# Editing an antibody against an OmpH family protein

The target is an OmpH family outer membrane protein from Negativicutes: MKKLIATLMTAATLTFGVSATTFAAPQATTATTATVAYINTQVILSSYPGIENIAKEISDKQIALQNSFNEQAKTLDEQARQDLQVKLNKELAEFENSKMEPVQKAIGKAIEKVAKANKVDSIVNSNMMVFGGKDLTDEVVKSLK

The starting binder is an antibody Fv: VH: EVQLVESGGGLVQPKGSLKLSCAASGFTFSSSWMNWVRQAPGKGLEWVARILTKSLDYVTYYADSVKDRFTISRDDSQSMLYLQMNNLKTEDTAMYYCVRFPFDYWGQGTSVTVSS VL: DIQMTQSPASLSASVGETVTITCRASGNVLKLLAWFQQKQGKSPQLLVYNADGLADGVPSRFSGSGSGTQYSLKINSLQPEDFGSYYCQHNLFVPFTFGGGTKLEIK

Here is the predicted structure of the unmutated complex.
């Protein structure tokens, strides 16, 4: 449960970064029948309360940084221009992370709550399910309201 | 296999009404968010409406161009999606597609012509 | 609402060429960006989801990329069956708007 939820949270955040497949995974316990459920992380993110405002804030920041680059770059040589671009890209990435971290935490808590309520052992992203499992997507969405 | 089959299109006069249907099979319809998307002749794609599941209170959303004239609904026991279109305008002339969110399966479409 | 600006509106290319279609969103769509192919007289089909994920059955010569407001669809080694129209769409929040389309003609 905790291992797979953490993996899904990392996978759910791929729109903002790459999840490493290096798990600090606990050893599998005894072989038992596991109850597996799935979620559609695209649906959950699309349904997150206030996601439109968060996307707008990130967009406004990106525009502001682009305008700042355009003004400052007018008097810079090529190396200084490159250094400025790196600095502003880092600033944008940090801003995006700061706006998305609460979203990721809230979704992770909702997934954990729904998993416990449904007594499931594991939750995976829907694109990893070939056959079977219970779809818990709507319950996660409802939990976020 | 996932199948979405639209029906109910046809020729209708302006200010008239028409109800489209979409029969779904090959997936758990009652667990899926459903959409209508349209395409005017020779034009691009326009999203029209979305309806959520029962567990999310069947909440509906509409494009501004159809708001207050169109009503999306569903019958989960029959795996049917509907689009009631009222006060039709010539601008509503299009092929109408039934689409599962996240837009991974589309029906073949049903044609609606609103002719003055 | 998010506006999707797609370019070019039309494109002619020879078999074997590589083409790129671009899509600009008026706001950040957080990589919830899809690409569709529509052949003449047929329904659209999903090619790419989440900016860079290939839908099942889509040949590997198709690839998507991008983030924020700028996205691209690349078709390597163009084949005759790739003729048709291509649309981008965001699906982050309603309304789920589409780009204006790109008509790809094979010489």
């Amino acid at each position: 449960m905790k291992k797979l939820i953490a993996t899904l949270m990392t996978a759910a955040t791929l729109t903002f970064g790459v999840s490493a497949t290096t798990f600090a995974a606990p050893q599998a316990t005894t072989a038992t029948t596991a109850t597996v459920a799935y979620i559609n992380t695209q649906v959950i993110l699309s349904s997150y309360p206030g996601i439109e405002n968060i996307a707008k804030e990130i967009s406004d920041k990106q525009i502001a940084l682009q305008n700042s680059f355009n003004e400052q770059a007018k008097t810079l040589d090529e190396q200084a221009r490159q250094d400025l671009q790196v600095k502003l890209n880092k600033e944008l990435a940090e801003f995006e992370n700061s706006k998305m971290e609460p979203v990721q935490k809230a979704i992770g808590k909702a997934i954990e709550k729904v998993a416990k309520a449904n007594k499931v052992d594991s939750i995976v992203n829907s694109n990893m399910m070939v056959f079977g499992g219970k779809d818990l997507t709507d319950e996660v969405v409802k939990s976020l309201k | 296999e996932v199948q979405l089959v639209e029906s109910g299109g046809g020729l209708v006069q302006p200010k008239g009404s028409l109800k489209l249907s979409c029969a779904a099979s090959g997936f758990t319809f009652s667990s899926s968010w459903m959409n209508w998307v349209r395409q005017a002749p020779g034009k691009g794609l326009e999203w029209v409406a979305r309806i959520l599941t029962k567990s999310l209170d069947y909440v509906t959303y509409y494009a501004d161009s159809v708001k207050d004239r169109f009503t999306i609904s569903r019958d989960d026991s029959q795996s049917m999606l509907y689009l009631q279109m009222n006060n039709l305008k010539t601008e509503d002339t299009a092929m109408y597609y039934c689409v599962r969110f996240p837009f991974d399966y589309w029906g073949q479409g049903t044609s609606v012509t609103v002719s003055s | 609402d998010i506006q999707m600006t797609q370019s070019p509106a039309s494109l002619s290319a020879s078999v074997g060429e590589t083409v790129t279609i671009t899509c600009r969103a008026s706001g950040n769509v957080l990589k919830l960006l899809a690409w569709f192919q529509q052949k003449q007289g047929k329904s659209p089909q999903l090619l790419v989801y989440n900016a860079d994920g290939l839908a099942d059955g889509v040949p590997s010569r198709f690839s998507g990329s991008g983030s924020g407001t700028q996205y691209s669809l690349k078709i390597n080694s163009l084949q005759p069956e790739d003729f048709g129209s291509y649309y981008c769409q965001h699906n982050l929040f309603v309304p789920f708007t589409f780009g204006g389309g790109t008509k790809l003609e094979i010489k």

The site is mostly helical. The heavy chain sits by target Val43 and the stretch from Asp138 to Lys142, while the light chain runs along Gln42 to Ser59. Numbering is sequential along each chain. Antibody residues are marked heavy or light, and unmarked residues belong to the target.

All structures and binding effects here are computed, and only experiments could confirm them. Each mutant is compared with the template, the best design up to that point.

## 1. Light K31Y/L32F

In CDR-L1, light Lys31 grazes Thr15, and light Leu32 packs against Gln42 and Leu45. Making both aromatic is expected to hurt. The mutant has no reliable pose, so crowding by the rings is only a guess.

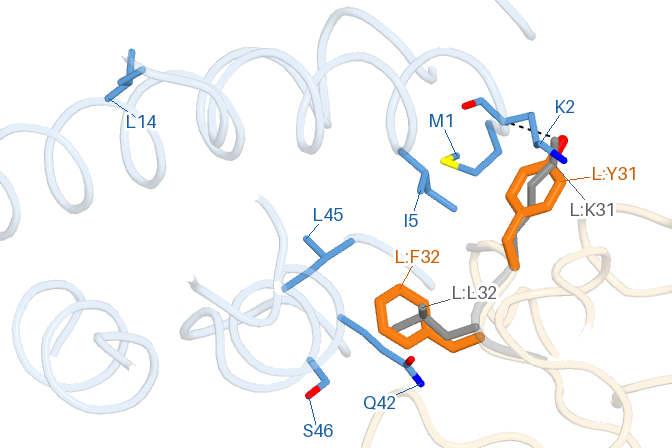
Light K31Y/L32F near Gln42, Leu45 and Ser46, with old side chains gray, new ones orange and target residues blue. Here and below, any dashes link polar atoms that lie close in one sampled model; the description keeps to bonds found in a majority of the models.

## 2. Heavy L56V, light N50D

Heavy Leu56 in CDR-H2 lies against Asp138, Val141 and Lys142, while light Asn50 in CDR-L2 just brushes Gln42. The mutant is predicted to bind much more weakly, and its placement is uncertain. Valine's shorter reach or the new negative charge could be responsible.

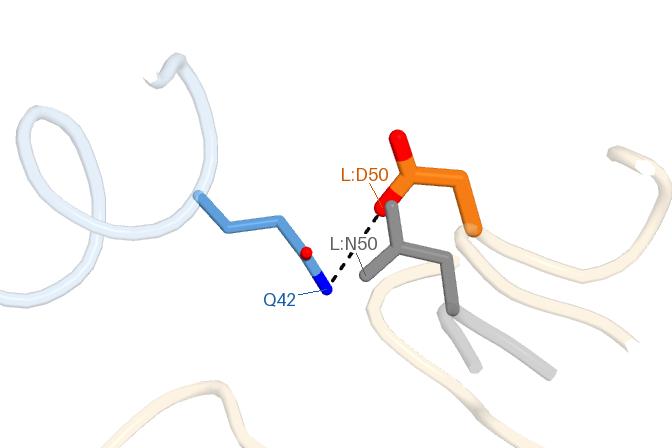
Light N50D beside Gln42.

## 3. Heavy S55G/L56P

Heavy Ser55 hydrogen-bonds to Asp138, next to the patch that heavy Leu56 covers. Replacing them with glycine and proline is expected to hurt badly. No dependable pose emerges, but glycine lacks the hydroxyl and proline restricts the backbone, so both bonding and loop shape may suffer.

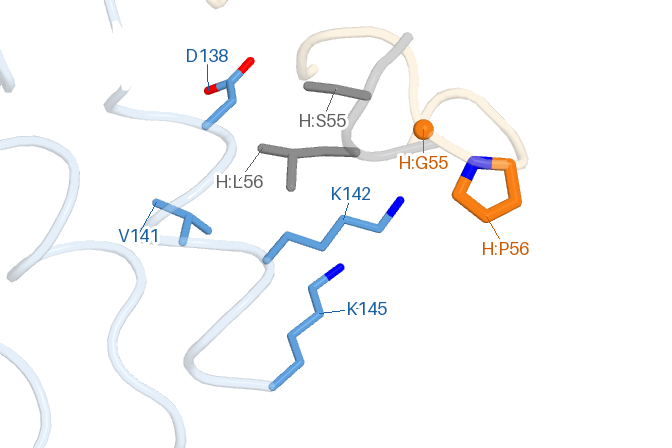
Heavy S55G/L56P laid onto the template's pose, with Asp138, Val141 and Lys142.

## 4. Light G27D/L30H

In CDR-L1, light Gly27 hardly reaches Ser59, whereas light Leu30 nestles among Phe16, Ile51 and Met100. Binding is predicted to be far weaker, with no trustworthy pose. Polar histidine plausibly suits that greasy patch poorly, though the aspartate may contribute.

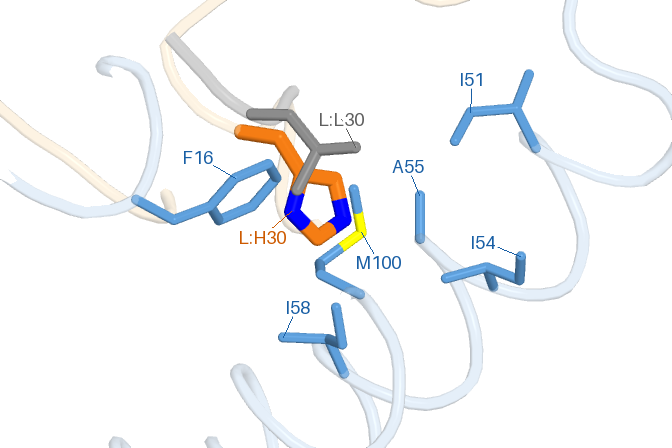
Light L30H laid onto the template's pose, near Phe16, Ile51 and Met100.

## 5. Heavy S55G/L56I

This pair removes the heavy Ser55 hydroxyl that bonds to Asp138 and swaps heavy Leu56, on Val141 and its neighbors, for an isomer. It is expected to hurt, and the pose is unresolved. The penalty is smaller than with glycine and proline, perhaps because isoleucine better preserves the loop and its hydrophobic bulk.

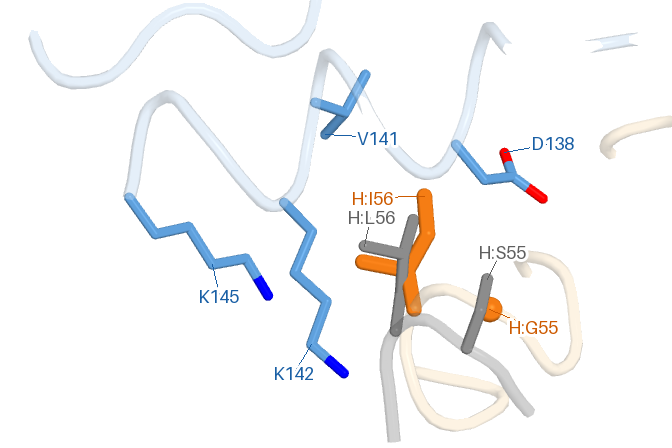
Heavy S55G/L56I beside Asp138, Val141 and Lys142.

## 6. Heavy T53R/L56I

Heavy Thr53 in CDR-H2 both packs against Asp138 and hydrogen-bonds to it, and heavy Leu56 touches the same residue. The mutant is predicted to bind more weakly and cannot be placed with confidence. Arginine complements aspartate in charge, but may be too long here. Isoleucine's share is unknown.

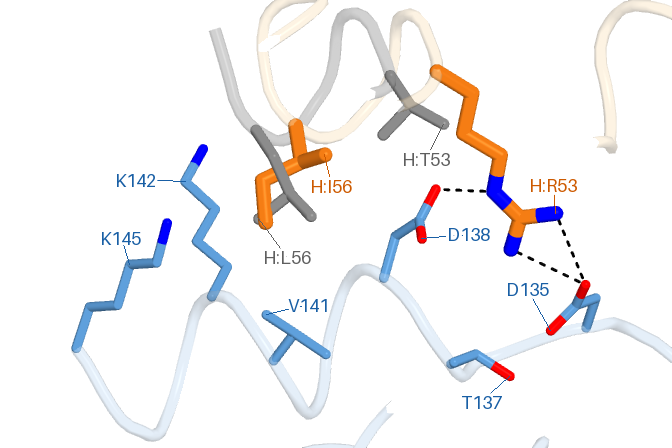
Heavy T53R/L56I near Asp135, Asp138 and Val141.

## 7. Heavy S55E, light L30T

These edits alter the heavy Ser55 bond to Asp138 and the light Leu30 contact with Phe16, Ile51 and Met100. Together they are expected to hurt severely. Without a firm pose, both remain suspects: glutamate may repel Asp138, and threonine offers less hydrophobic surface than leucine.

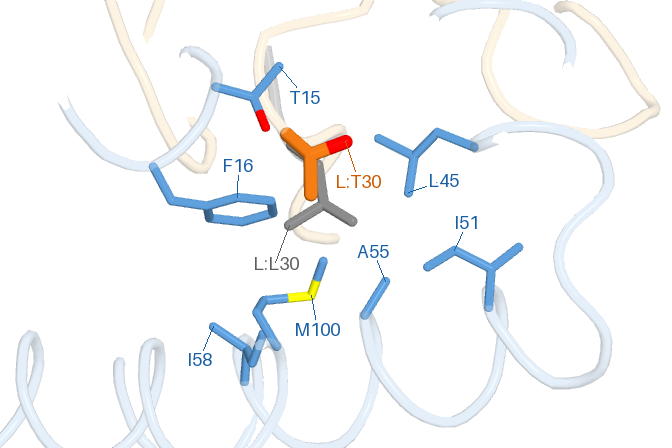
Light L30T laid onto the template's pose, near Phe16, Ile51 and Met100.

## 8. Heavy S55R, light L92I

Heavy Ser55 bonds to Asp138, while light Leu92 in CDR-L3 rests on Ile51 and bonds to Ser46 through the backbone. The prediction is weaker binding, with the pose in doubt. Arginine may not fit where serine does, or isoleucine's branching may disturb CDR-L3. The starting design is still the template.

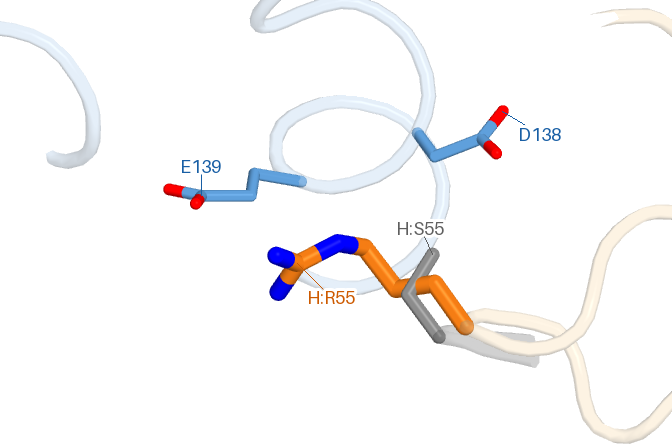
Heavy S55R beside Asp138 and Glu139.

## 9. Heavy P102T

Heavy Pro102 in CDR-H3 packs against Gln42. With threonine there, the mutant is predicted to bind much more tightly and becomes the template.

The pose shifts, heavy Thr102 only skims Asn40, Gln42 and Val43, and light Asn91 and light Leu92 lose their backbone hydrogen bonds to Ser46. These contacts do not explain the gain. Removing proline's constraint may let the loop and the whole antibody settle differently.

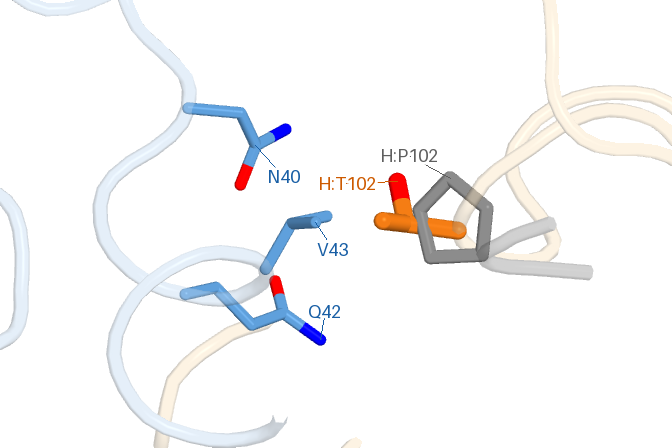
Heavy P102T near Asn40, Gln42 and Val43.

## 10. Heavy F101E, light G27T

Heavy Phe101 in CDR-H3 now packs against Asn40 and Val43, and light Gly27 still only grazes Ser59. The pair is expected to help, and both edits join the template.

Heavy Glu101 hydrogen-bonds to Asn40 while staying against Val43, and light Thr27 reaches Ala55. Heavy Trp33 picks up Val141, and light Asn91 gains packing on Gln42 as light Asn50 loses it. Glutamate seems suited to this mixed surface, offering a carboxylate to the amide and a carbon stem to the valine, but either edit could supply the gain.

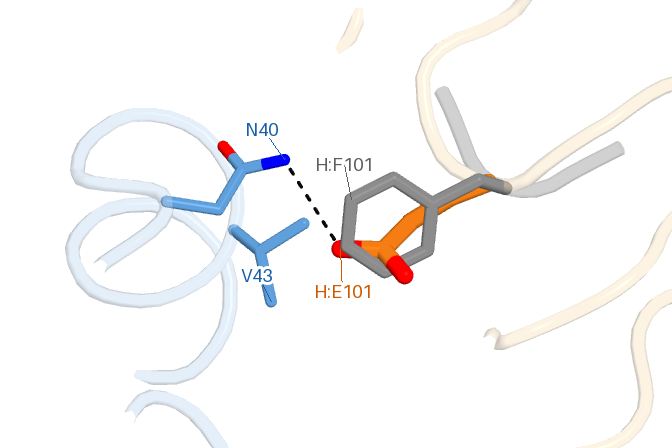
Heavy F101E with Asn40 and Val43.

## 11. Heavy S55D, light F93N

Heavy Ser55 now bonds to Asp138 and, through the backbone, to Lys142. Light Phe93 in CDR-L3 leans on Glu52. This mutant is predicted to bind far more weakly and lacks a credible pose. An acid beside Asp138 is again a plausible cause, though asparagine also gives up the ring's nonpolar surface.

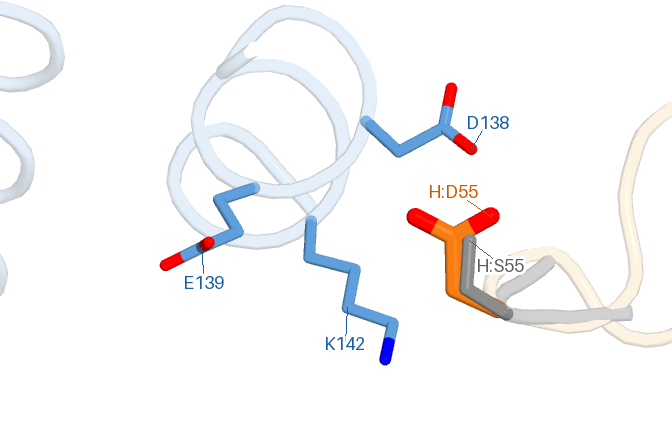
Heavy S55D laid onto the template's pose, with Asp138, Glu139 and Lys142.

## 12. Light N28A/L32Y

In CDR-L1, light Asn28 touches Ile58 and makes a backbone hydrogen bond to Ser59, while light Leu32 covers Gln42, Leu45 and Ser46. The edits are expected to hurt.

Light Tyr32 keeps Gln42 and Leu45 and bonds to the Thr41 backbone, but the pose shifts. Light Ala28 merely packs on Ser59, light Leu30 leaves Met100, and light Asn91 stops packing on Gln42. The new bond apparently cannot repay these losses.

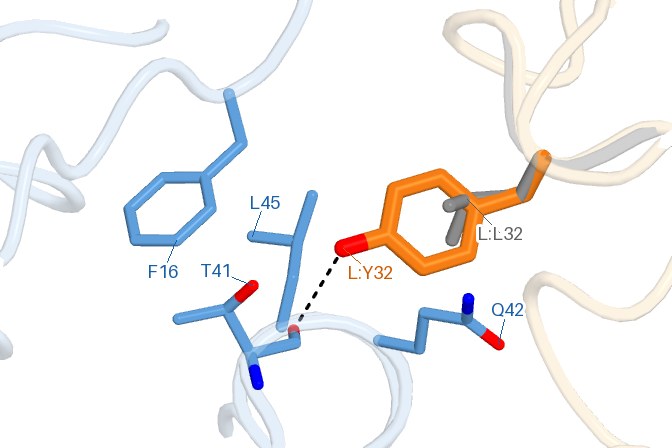
Light L32Y with Thr41, Gln42 and Leu45, the old binder laid onto the new pose.

## 13. Heavy S55R/L56H

Heavy Ser55 and heavy Leu56 together engage Asp138, Val141 and Lys142. With arginine and histidine in their places, predicted binding is much weaker and no pose is convincing. Two large polar side chains probably fit badly where a small hydroxyl and a hydrophobic group sat.

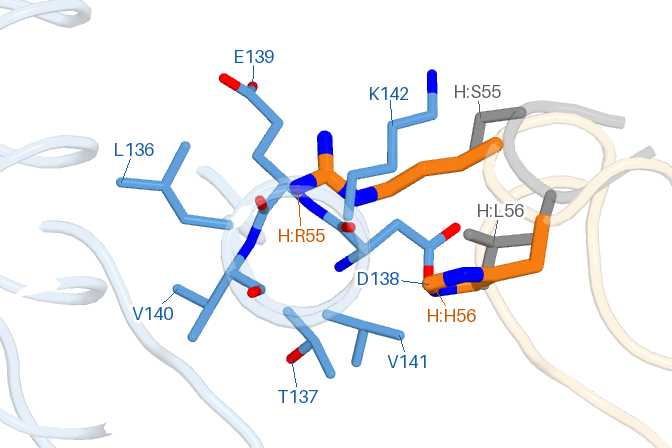
Heavy S55R/L56H laid onto the template's pose, near Asp138, Val141 and Lys142.

## 14. Heavy W33S

Heavy Trp33 in CDR-H1 spans Val43 and Val141 and hydrogen-bonds to Asp138. Serine alone is expected to hurt greatly. The pose is uncertain, but so small a residue is unlikely to replace a ring that links two parts of the target while donating a hydrogen bond.

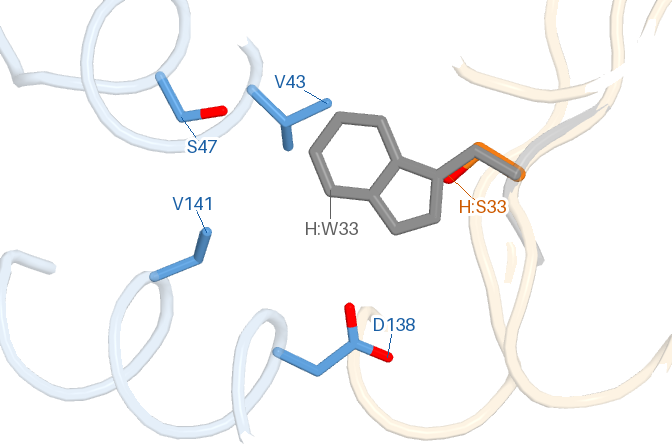
Heavy W33S laid onto the template's pose, with Val43, Asp138 and Val141.

## 15. Heavy L56R

Here heavy Leu56, packed against Asp138, Val141 and Lys142, changes on its own. The mutant is predicted to bind far more weakly.

Heavy Arg56 retains only Val141. Heavy Trp33 loses that valine, and light Asn91 loses its packing on Gln42. Charge near Lys142 may matter, but since every replacement here belongs to a losing mutant, leucine's shape is the likelier common thread.

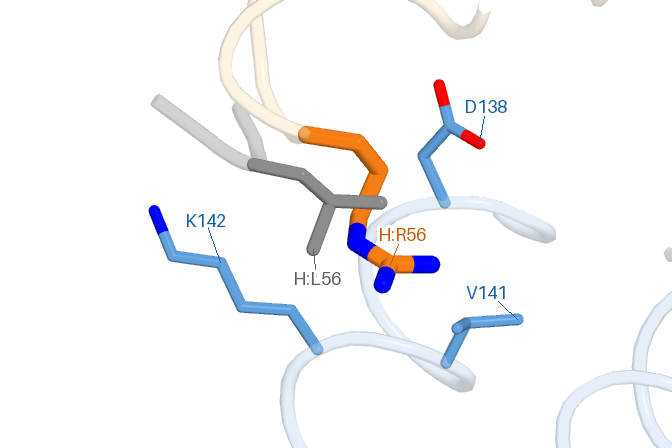
Heavy L56R beside Asp138, Val141 and Lys142.

## 16. Light D56E/F93V

Light Asp56 in CDR-L2 has no lasting target contact, and light Phe93 rests on Glu52. This pair is expected to help and becomes the template.

Light Glu56 also makes no stable contact, while light Val93 keeps Glu52. Light Thr27 trades Ala55 for a hydrogen bond to Ser59, light Leu30 gains Ala55, and light Leu92 gains Ile51, although light Asn91 loses packing on Gln42. The smaller valine may let the light chain sit more snugly, but its effect is not isolated.

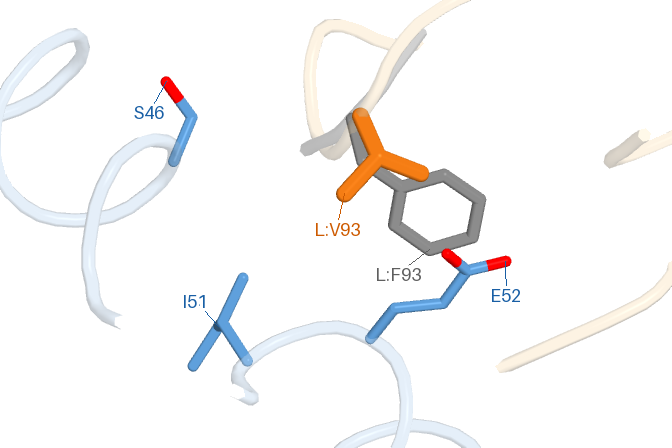
Light F93V near Ser46, Ile51 and Glu52.

## 17. Heavy T102V, light D52R

Heavy Thr102 now packs against Gln42, and light Asp52 in CDR-L2 has no persistent partner. The mutant is predicted to bind more weakly, so the template stands.

Heavy Val102 keeps Gln42 and light Arg52 finds no steady partner, while light Tyr49 gains packing on Asn127 and light Asn50 on Gln42. The contacts leave the drop unexplained, and either the missing hydroxyl or the reversed charge could matter.

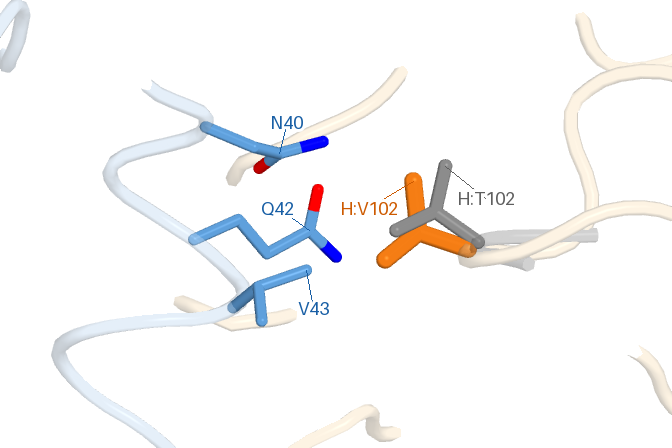
Heavy T102V near Asn40, Gln42 and Val43.

## The best design

Mutant 16 is the best overall, carrying heavy F101E/P102T and light G27T/D56E/F93V. It has a confidently modelled interface and is predicted to bind much more tightly than the starting design.

Its sequence is: VH: EVQLVESGGGLVQPKGSLKLSCAASGFTFSSSWMNWVRQAPGKGLEWVARILTKSLDYVTYYADSVKDRFTISRDDSQSMLYLQMNNLKTEDTAMYYCVRETFDYWGQGTSVTVSS VL: DIQMTQSPASLSASVGETVTITCRASTNVLKLLAWFQQKQGKSPQLLVYNADGLAEGVPSRFSGSGSGTQYSLKINSLQPEDFGSYYCQHNLVVPFTFGGGTKLEIK

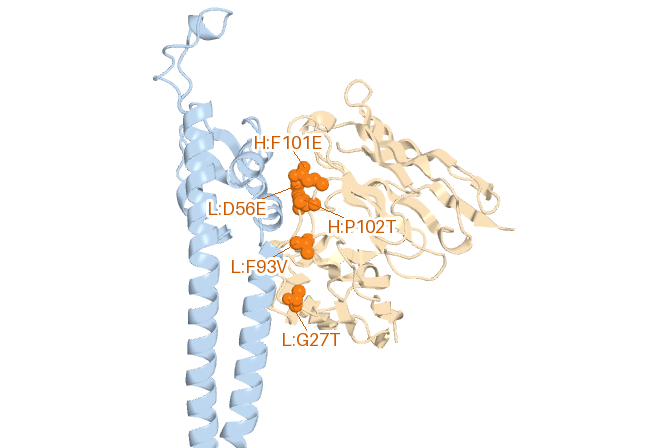
The final complex, with the target pale blue, the binder pale orange and side chains that differ from the start as orange spheres.

## What this target wants

Around Asp138, the predictions favor neutral hydrogen-bond donors: heavy Trp33, heavy Thr53 and heavy Ser55, with heavy Leu56 covering Val141 and Lys142. Single edits support the tryptophan and leucine most directly. In CDR-H3, they favor heavy Thr102 over proline and, less certainly, heavy Glu101 bonding to Asn40 while touching Val43.

On the light chain, where all the evidence comes from paired edits, they favor aliphatic packing: light Leu30 on Ile51, Ala55 and Met100, light Leu32 by Leu45, light Leu92 on Ile51 and light Val93 on Glu52. Polar groups complete the modelled interface, with light Thr27 and light Asn28 bonding to Ser59, light Asn91 to Gln42, and framework light Tyr49 to Asn127.

The predictions argue against shrinking heavy Trp33 or putting charges of either sign at heavy positions 55 and 56, and give no encouragement to polar residues at light 30 or aromatic rings at light 32.